Designing a minibinder against arabinose 5-phosphate isomerase KdsD

An arginine juts from a helix of arabinose 5-phosphate isomerase KdsD, placing a positive charge at the edge of a largely hydrophobic surface. A 63-residue helical minibinder was varied against this site. All structures and outcomes described here were computed predictions, and none was measured.

Target sequence: MGIAASEFEDAYEDVEADEDTEKISCTILTEPIRGLEFREPICVQSDTAVRDAATAMNDARVGCVLVMEGDRLIGIFTERDILKKVVGRLDLDSPIGQAMTPNPETVGMDDGIAYALNKMHVGGYRHIPVLDRQGRPVGVVSIRDVVRFIVSLFPSAVLNVPPEPSLAARELDGG

Starting binder: MTLRERMKKLKKRVKKLNNPLATEFYKIIAIAIEEIDDEEDEELKKLVSIAEFIIEKMEEEEQ

This is the structural model for those sequences.
Amino acid sequence: MGIAASEFEDAYEDVEADEDTEKISCTILTEPIRGLEFREPICVQSDTAVRDAATAMNDARVGCVLVMEGDRLIGIFTERDILKKVVGRLDLDSPIGQAMTPNPETVGMDDGIAYALNKMHVGGYRHIPVLDRQGRPVGVVSIRDVVRFIVSLFPSAVLNVPPEPSLAARELDGG
Amino acid sequence: MTLRERMKKLKKRVKKLNNPLATEFYKIIAIAIEEIDDEEDEELKKLVSIAEFIIEKMEEEEQ
């Protein structure tokens, strides 16, 4: 029957609204960024020396710092910036504003995880600042944070393949 | 089998399903593998296994 054959797809595309909301199993694509365990940002002012910013990154074991002018986010300084803009090019006492990536793409806490992932992928960024409603940075999200979130939704017992009664019963049923 | 080889096989299965959610999920995983670029990464291995599991269940419901 044509309706039955396409019911899964029809339920998603031309469907009753309540049926779509019951497809929670794929909600990880629409989950808001606030659900991620992202890091608190390391913020520096634009006149901070590159040396001091790099030291802060190393000490905190983070891949980037956010560059501020007062309370306003104006840039991001990454390990990639060190390789491309600093090494052999700038004095380490130079203001970080000369080495940063200006006007970075950002996301808000209510944006979907898929939205953040797409911004990072299209822009080639490995880190994306998270801003509050006032435009102030509250975090930084990376591809690894997204991977960790997805993995955390599936308990180790489901992912590991020990000999389990439920798995064995399923195989016997499928016979 | 490498993660990339597993993903190539998964891509064919996802295309056959022709399901928007499966396609979006596949794209997310492909991005993660490309960016982390480590065949031995434990979190990536789990992620690919999760993808294979989910796609298998979707295939069972389509049949």

At the start, the binder's second helix lay against target Ile28, Leu29, Leu117 and His121, and its third against target Val147, Ile150, Val151 and Phe154. Binder Asp41 and Glu43 paired with the arginine, Arg144.

The first variant changed binder Asn19 to Phe, Ile28 to Lys and Glu35 to Ile. Asn19, in a loop, had no stable partner, Ile28 touched target Leu29 and Leu117, and Glu35 formed a salt bridge with target Arg126 while resting on Ile143. The set was predicted to impair binding, and no reliable pose emerged. A buried lysine or the lost salt bridge could have been responsible.

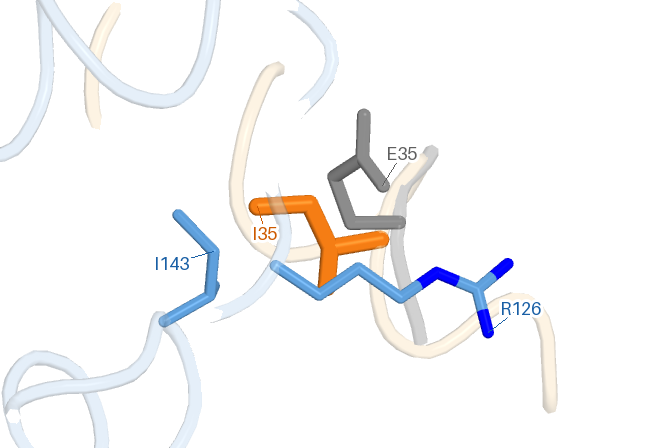
Glu35 to Ile is overlaid on the earlier pose, with the old side chain gray, the new one orange, and target Arg126 and Ile143 blue. Here and below, any dashes link polar atoms that lie close in one sampled model; the text follows the consensus of the predictions, so the two can differ.

Asp41 to Ala replaced the binder loop residue that formed a salt bridge with target Arg144. Predicted binding was impaired, and the binder could not be placed with confidence. The charge pair probably helped anchor the loop.

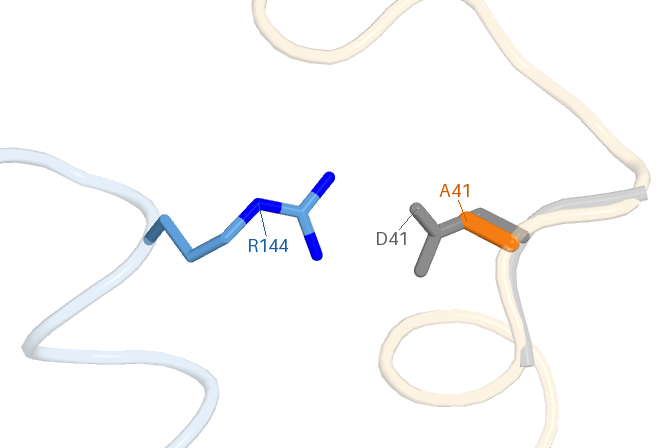
Asp41 to Ala is shown on the earlier pose beside target Arg144.

In the third helix, Glu43 to Gln neutralized a partner of target Arg144 and Arg148. This was predicted to impair binding and left the pose uncertain. Since glutamine is about the size of glutamate, the missing charge was the likely cause.

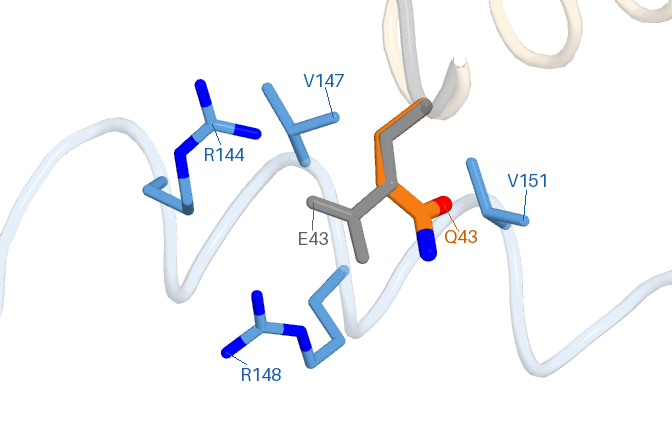
Glu43 to Gln is overlaid on the earlier pose near target Arg144 and Arg148.

Ile36 to Trp enlarged a second-helix residue that leaned on target Arg144. The mutation impaired modelled binding. No dependable contacts could be read, but the indole may have been too bulky there.

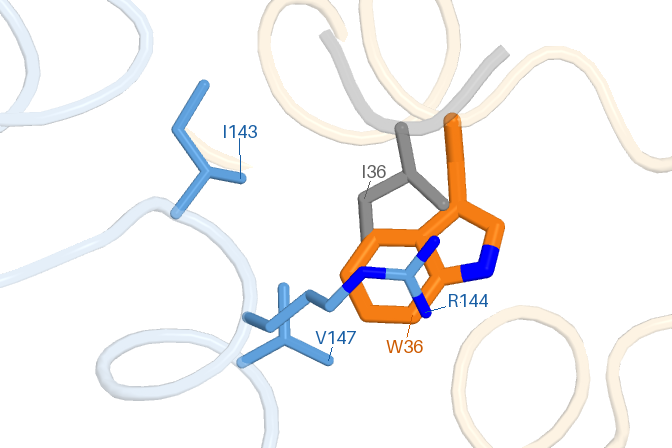
Ile36 to Trp appears with target Ile143, Arg144 and Val147.

Another variant combined Glu35 to Val, Lys46 to Phe and Lys57 to Tyr. Glu35 had engaged target Arg126 and Ile143, while in the third helix Lys46 touched target Val151 and Lys57 had no lasting contact. Together they were predicted to impair binding. Without a trustworthy pose, the effect could not be traced to any one mutation.

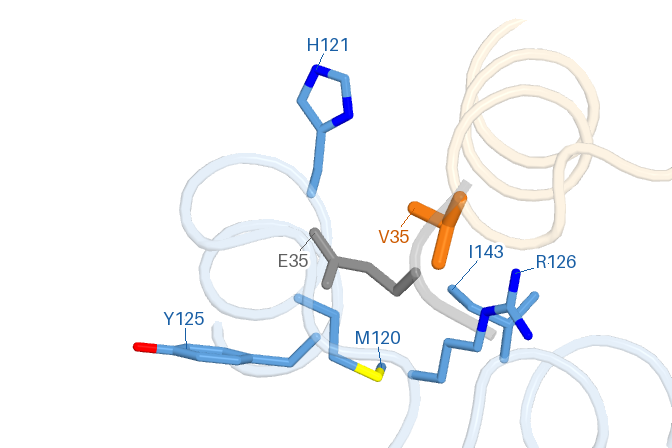
Glu35 to Val appears with target His121, Arg126 and Ile143.

Lys57 to Trp, made alone, put a large aromatic group at that unengaged position. Computed binding was impaired and the pose was unresolved, a result the starting contacts did not explain.

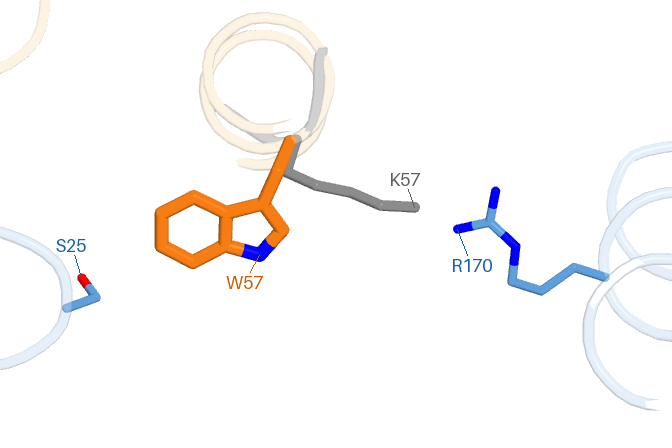
Lys57 to Trp is shown on the earlier pose with target Ser25 and Arg170.

Leu47 to Lys altered a third-helix residue seated against target Val147 and Ile150. It was predicted to impair binding. No clear pose formed, plausibly because these nonpolar neighbours offered nothing to compensate for burying a charge.

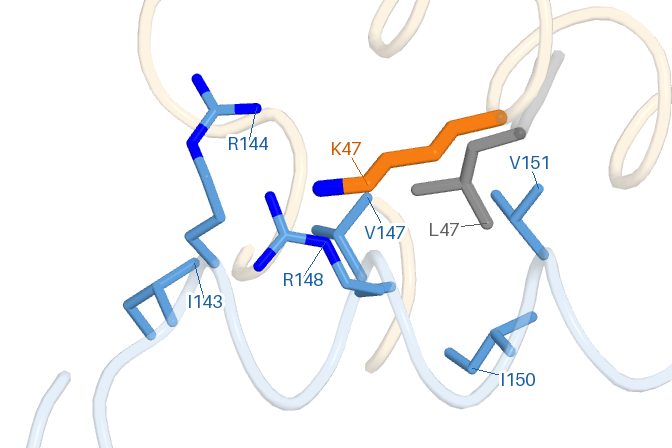
Leu47 to Lys is overlaid on the earlier pose near target Val147, Ile150 and Val151.

Lys46 to Gly removed the side chain lying against target Val151. This impaired predicted binding and left the placement in doubt. Glycine may have both lost the contact and loosened the helix. The starting binder remained the best design so far.

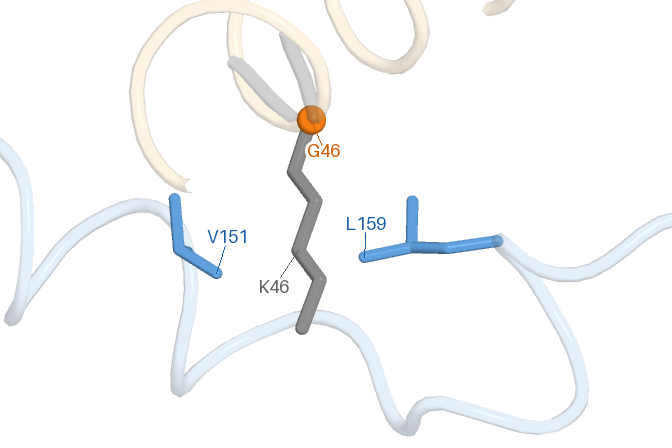
Lys46 to Gly is shown on the earlier pose with target Val151 and Leu159.

Ala32 to Leu lengthened a second-helix residue that only grazed target Ile143 and Val147. The mutation was predicted to improve binding and was carried forward. Leu32 reached target Leu117, Val146 and Val147, apparently filling hydrophobic space that alanine had left empty. The pose shifted, bringing binder Glu24 and Ile28 against target Ile28, and binder Ile31 against target Ile24, while binder Ile28 left target Leu117.

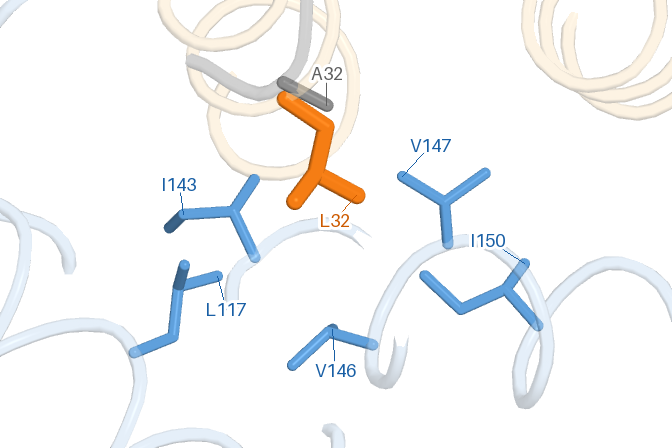
Ala32 to Leu appears with target Leu117, Val146 and Val147, the old binder overlaid on the new pose.

On that background, Ile31 to His changed a second-helix residue touching target Ile24, Leu117 and His121. It was predicted to impair binding severely and was dropped. No reliable pose remained, suggesting that a polar ring was a poor substitute for aliphatic packing here.

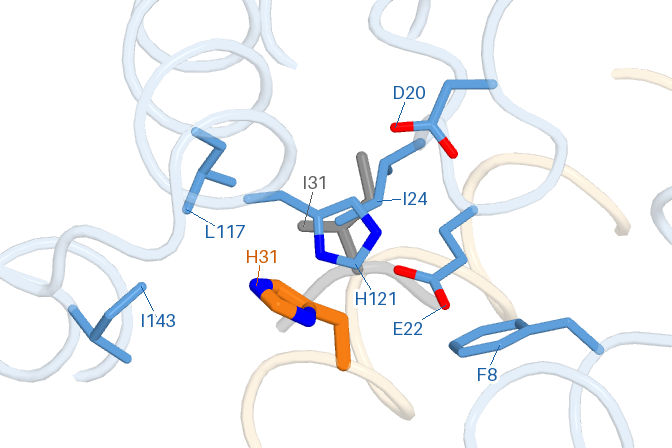
Ile31 to His appears with target Ile24, Leu117 and His121.

Binder Glu24 to Ile replaced a second-helix residue that hydrogen-bonded to target Ser25 and lay against target Ile28. Predicted binding improved greatly, making this the best design so far. In a shifted pose, the isoleucine met target Ile3, Glu7, Phe8, Ala11 and Leu29, a mostly nonpolar patch that probably suited it better than a carboxylate. Binder Leu21 gained contact with target Glu22, and binder Lys27 with target Ile3 and Glu7. Binder Ile28 and Ile31 parted from target Ile28 and Ile24, respectively.

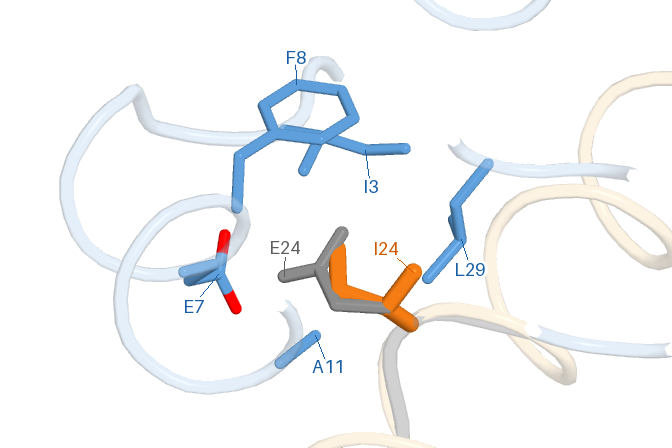
Glu24 to Ile appears with target Ile3, Phe8 and Leu29, the old binder overlaid on the new pose.

Binder Ile29 to Leu, Ile50 to Gln and Lys57 to Glu came together. Ile29 had skimmed target Ile150, Ile50 sat on target Val151 and Phe154, and Lys57 by now touched target Thr21. The combination was predicted to impair binding and was set aside. In a different pose, binder Leu29 brushed target Val147, Gln50 met target Val151, Ala157 and Val161, and Glu57 hydrogen-bonded to target Ser156. Lost hydrophobic packing at position 50 may have contributed, though it was not tested alone.

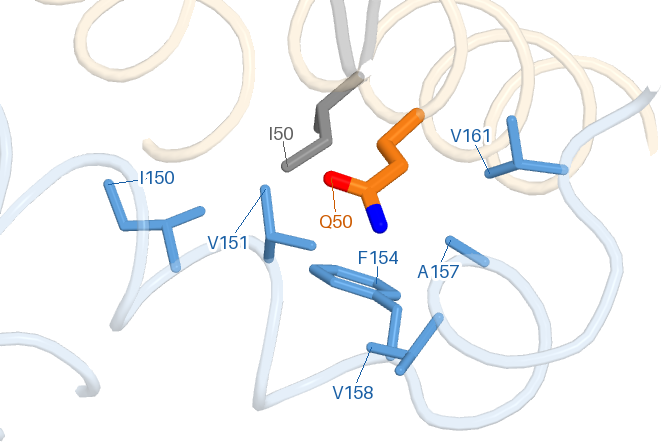
Ile50 to Gln appears with target Val151, Phe154, Ala157 and Val161.

The next variant carried Glu35 to Asp, Glu43 to Asp and Glu61 to Arg. At this stage Glu35 hydrogen-bonded to target His121, made a backbone hydrogen bond with Arg126 and touched Ile143. Glu43 paired with target Arg144 and Arg148, and Glu61, late in the third helix, lay near the like charges of target Glu19 and Glu22. Predicted binding was essentially unchanged, so the mutations were not kept. Asp35 retained its partners, Asp43 held target Arg144 and touched Val147 but lost Arg148, and Arg61 formed a salt bridge with target Glu22. Binder Ile28 lost its regained contact with target Leu117. Gains and losses may have cancelled.

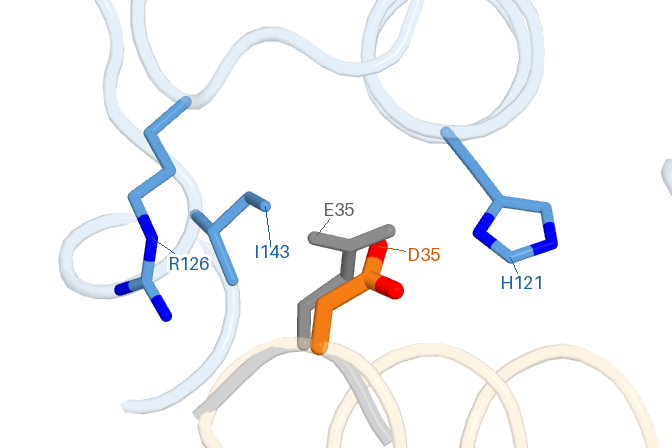
Glu35 to Asp appears with target His121, Arg126 and Ile143.

Leu21 to Val and Ala30 to Ser, in the second helix, were joined by Phe53 to Lys in the third. Leu21 had touched target Glu22, Ser25, Cys26 and Leu29, Ala30 had no consistent partner, and Phe53 rested on target Val158. The trio was predicted to improve binding and gave the new best design so far. Val21 touched only target Ser25, Ser30 stayed unengaged, and Lys53 lay along target Leu159 and hydrogen-bonded to its backbone. Binder Ile24 lost target Ile3 and Phe8. The new hydrogen bond may have helped, but no mutation could be credited individually.

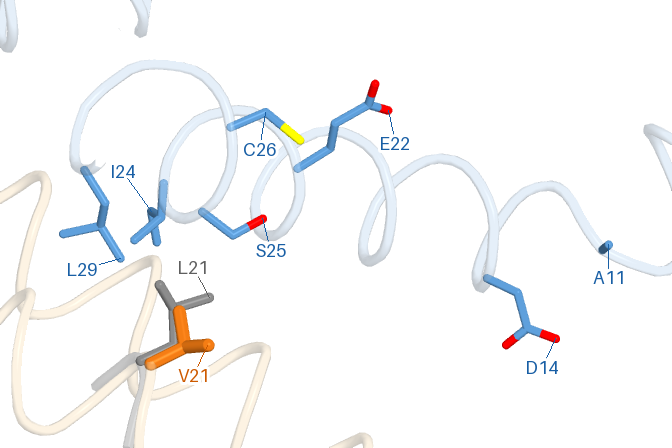
Leu21 to Val appears with target Glu22, Ser25, Cys26 and Leu29.

Ile31 to Leu swapped in an isomer where the binder met target Leu117 and His121. It impaired computed binding and was discarded. Leucine kept the same partners, but binder Ile28 came away from target Leu117. Taken with the histidine result, this suggested that isoleucine's shape mattered as well as its hydrophobicity.

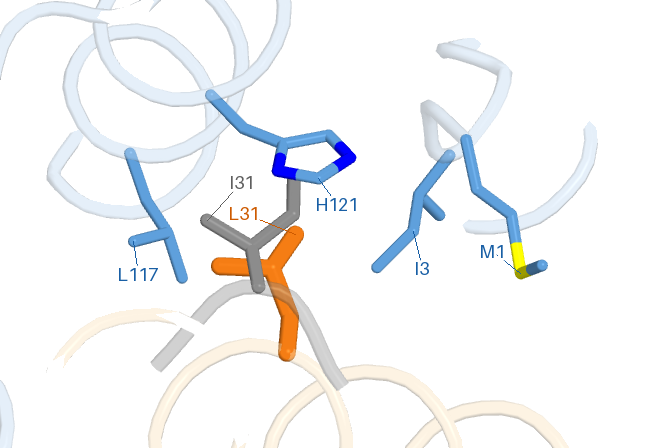
Ile31 to Leu appears with target Leu117 and His121.

Val21 to Leu, Ile33 to Leu and Leu44 to Val were then combined. Val21 had touched target Ser25, Ile33 had no regular target contact, and Leu44, in the third helix, lay against target Val147. This variant was predicted to impair binding greatly and was not kept. Leu21 met target Val15, Leu33 remained unengaged, and Val44 fell short of target Val147, which binder Ile36 now touched. The shorter side chain at 44, or altered packing within the binder, might have been to blame.

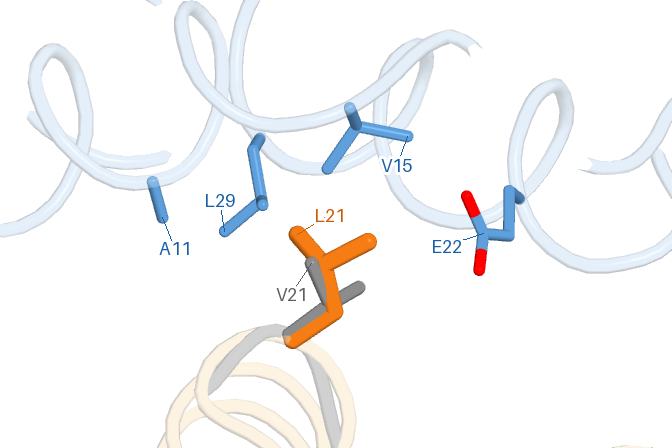
Val21 to Leu appears with target Ala11 and Val15, the old binder overlaid on the new pose.

Val21 to Leu was also made alone, again replacing the valine beside target Ser25. It left predicted binding about the same, and valine was retained. Leucine touched target Ile24 and Ser25. This tolerance implied that the preceding loss involved position 33 or 44, and that the earlier gain owed more to position 30 or 53 than to 21.

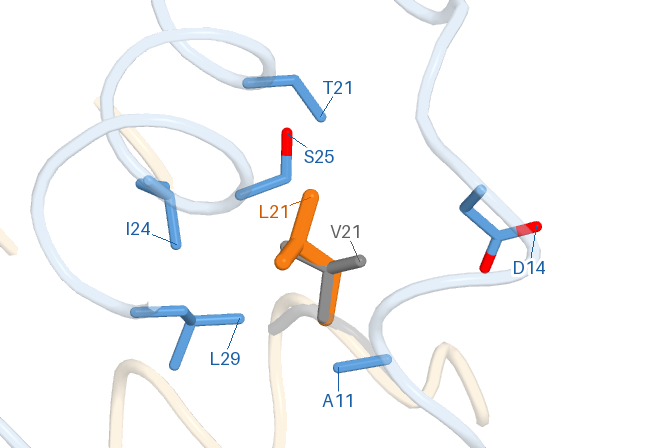
Val21 to Leu is shown with target Ile24, Ser25 and Leu29, the old binder overlaid on the new pose.

The best design overall carried Leu21 to Val, Glu24 to Ile, Ala30 to Ser, Ala32 to Leu and Phe53 to Lys. Together these were predicted to improve binding greatly over the start, with a confidently modelled interface.

Final binder: MTLRERMKKLKKRVKKLNNPVATIFYKIISILIEEIDDEEDEELKKLVSIAEKIIEKMEEEEQ

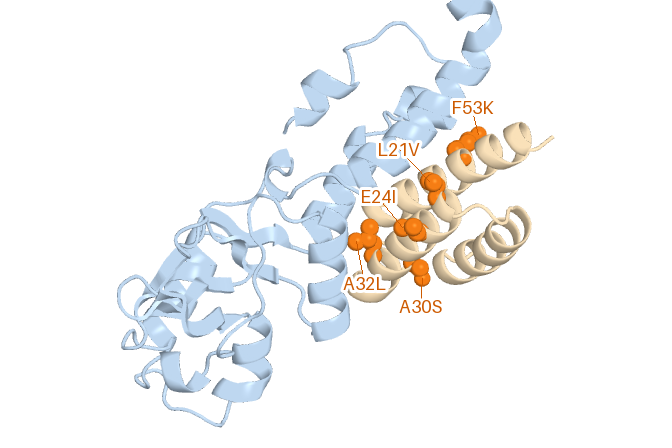
The final complex is shown with the target pale blue, the binder pale orange and the side chains that differ from the start as orange spheres.

Against this target, the predictions favored a hydrophobic second helix, with binder Ile24 against target Leu29, Ile31 against target Leu117 and His121, and Leu32 against target Leu117, Val146 and Val147. In the third helix, Leu44, Leu47 and Ile50 continued that face from target Val147 to Phe154, although only Leu47 was tested alone. The predictions also favored acidic side chains at binder positions 41 and 43, facing target Arg144 and Arg148. Position 35 appeared to accept either acid, position 21 took valine or leucine, and Lys53 was a plausible but unproven help at the backbone of target Leu159. The predictions disfavored neutralizing the acids, putting polar or charged groups into the hydrophobic face, tryptophan at 36 or 57, glycine at 46, and even leucine in place of Ile31.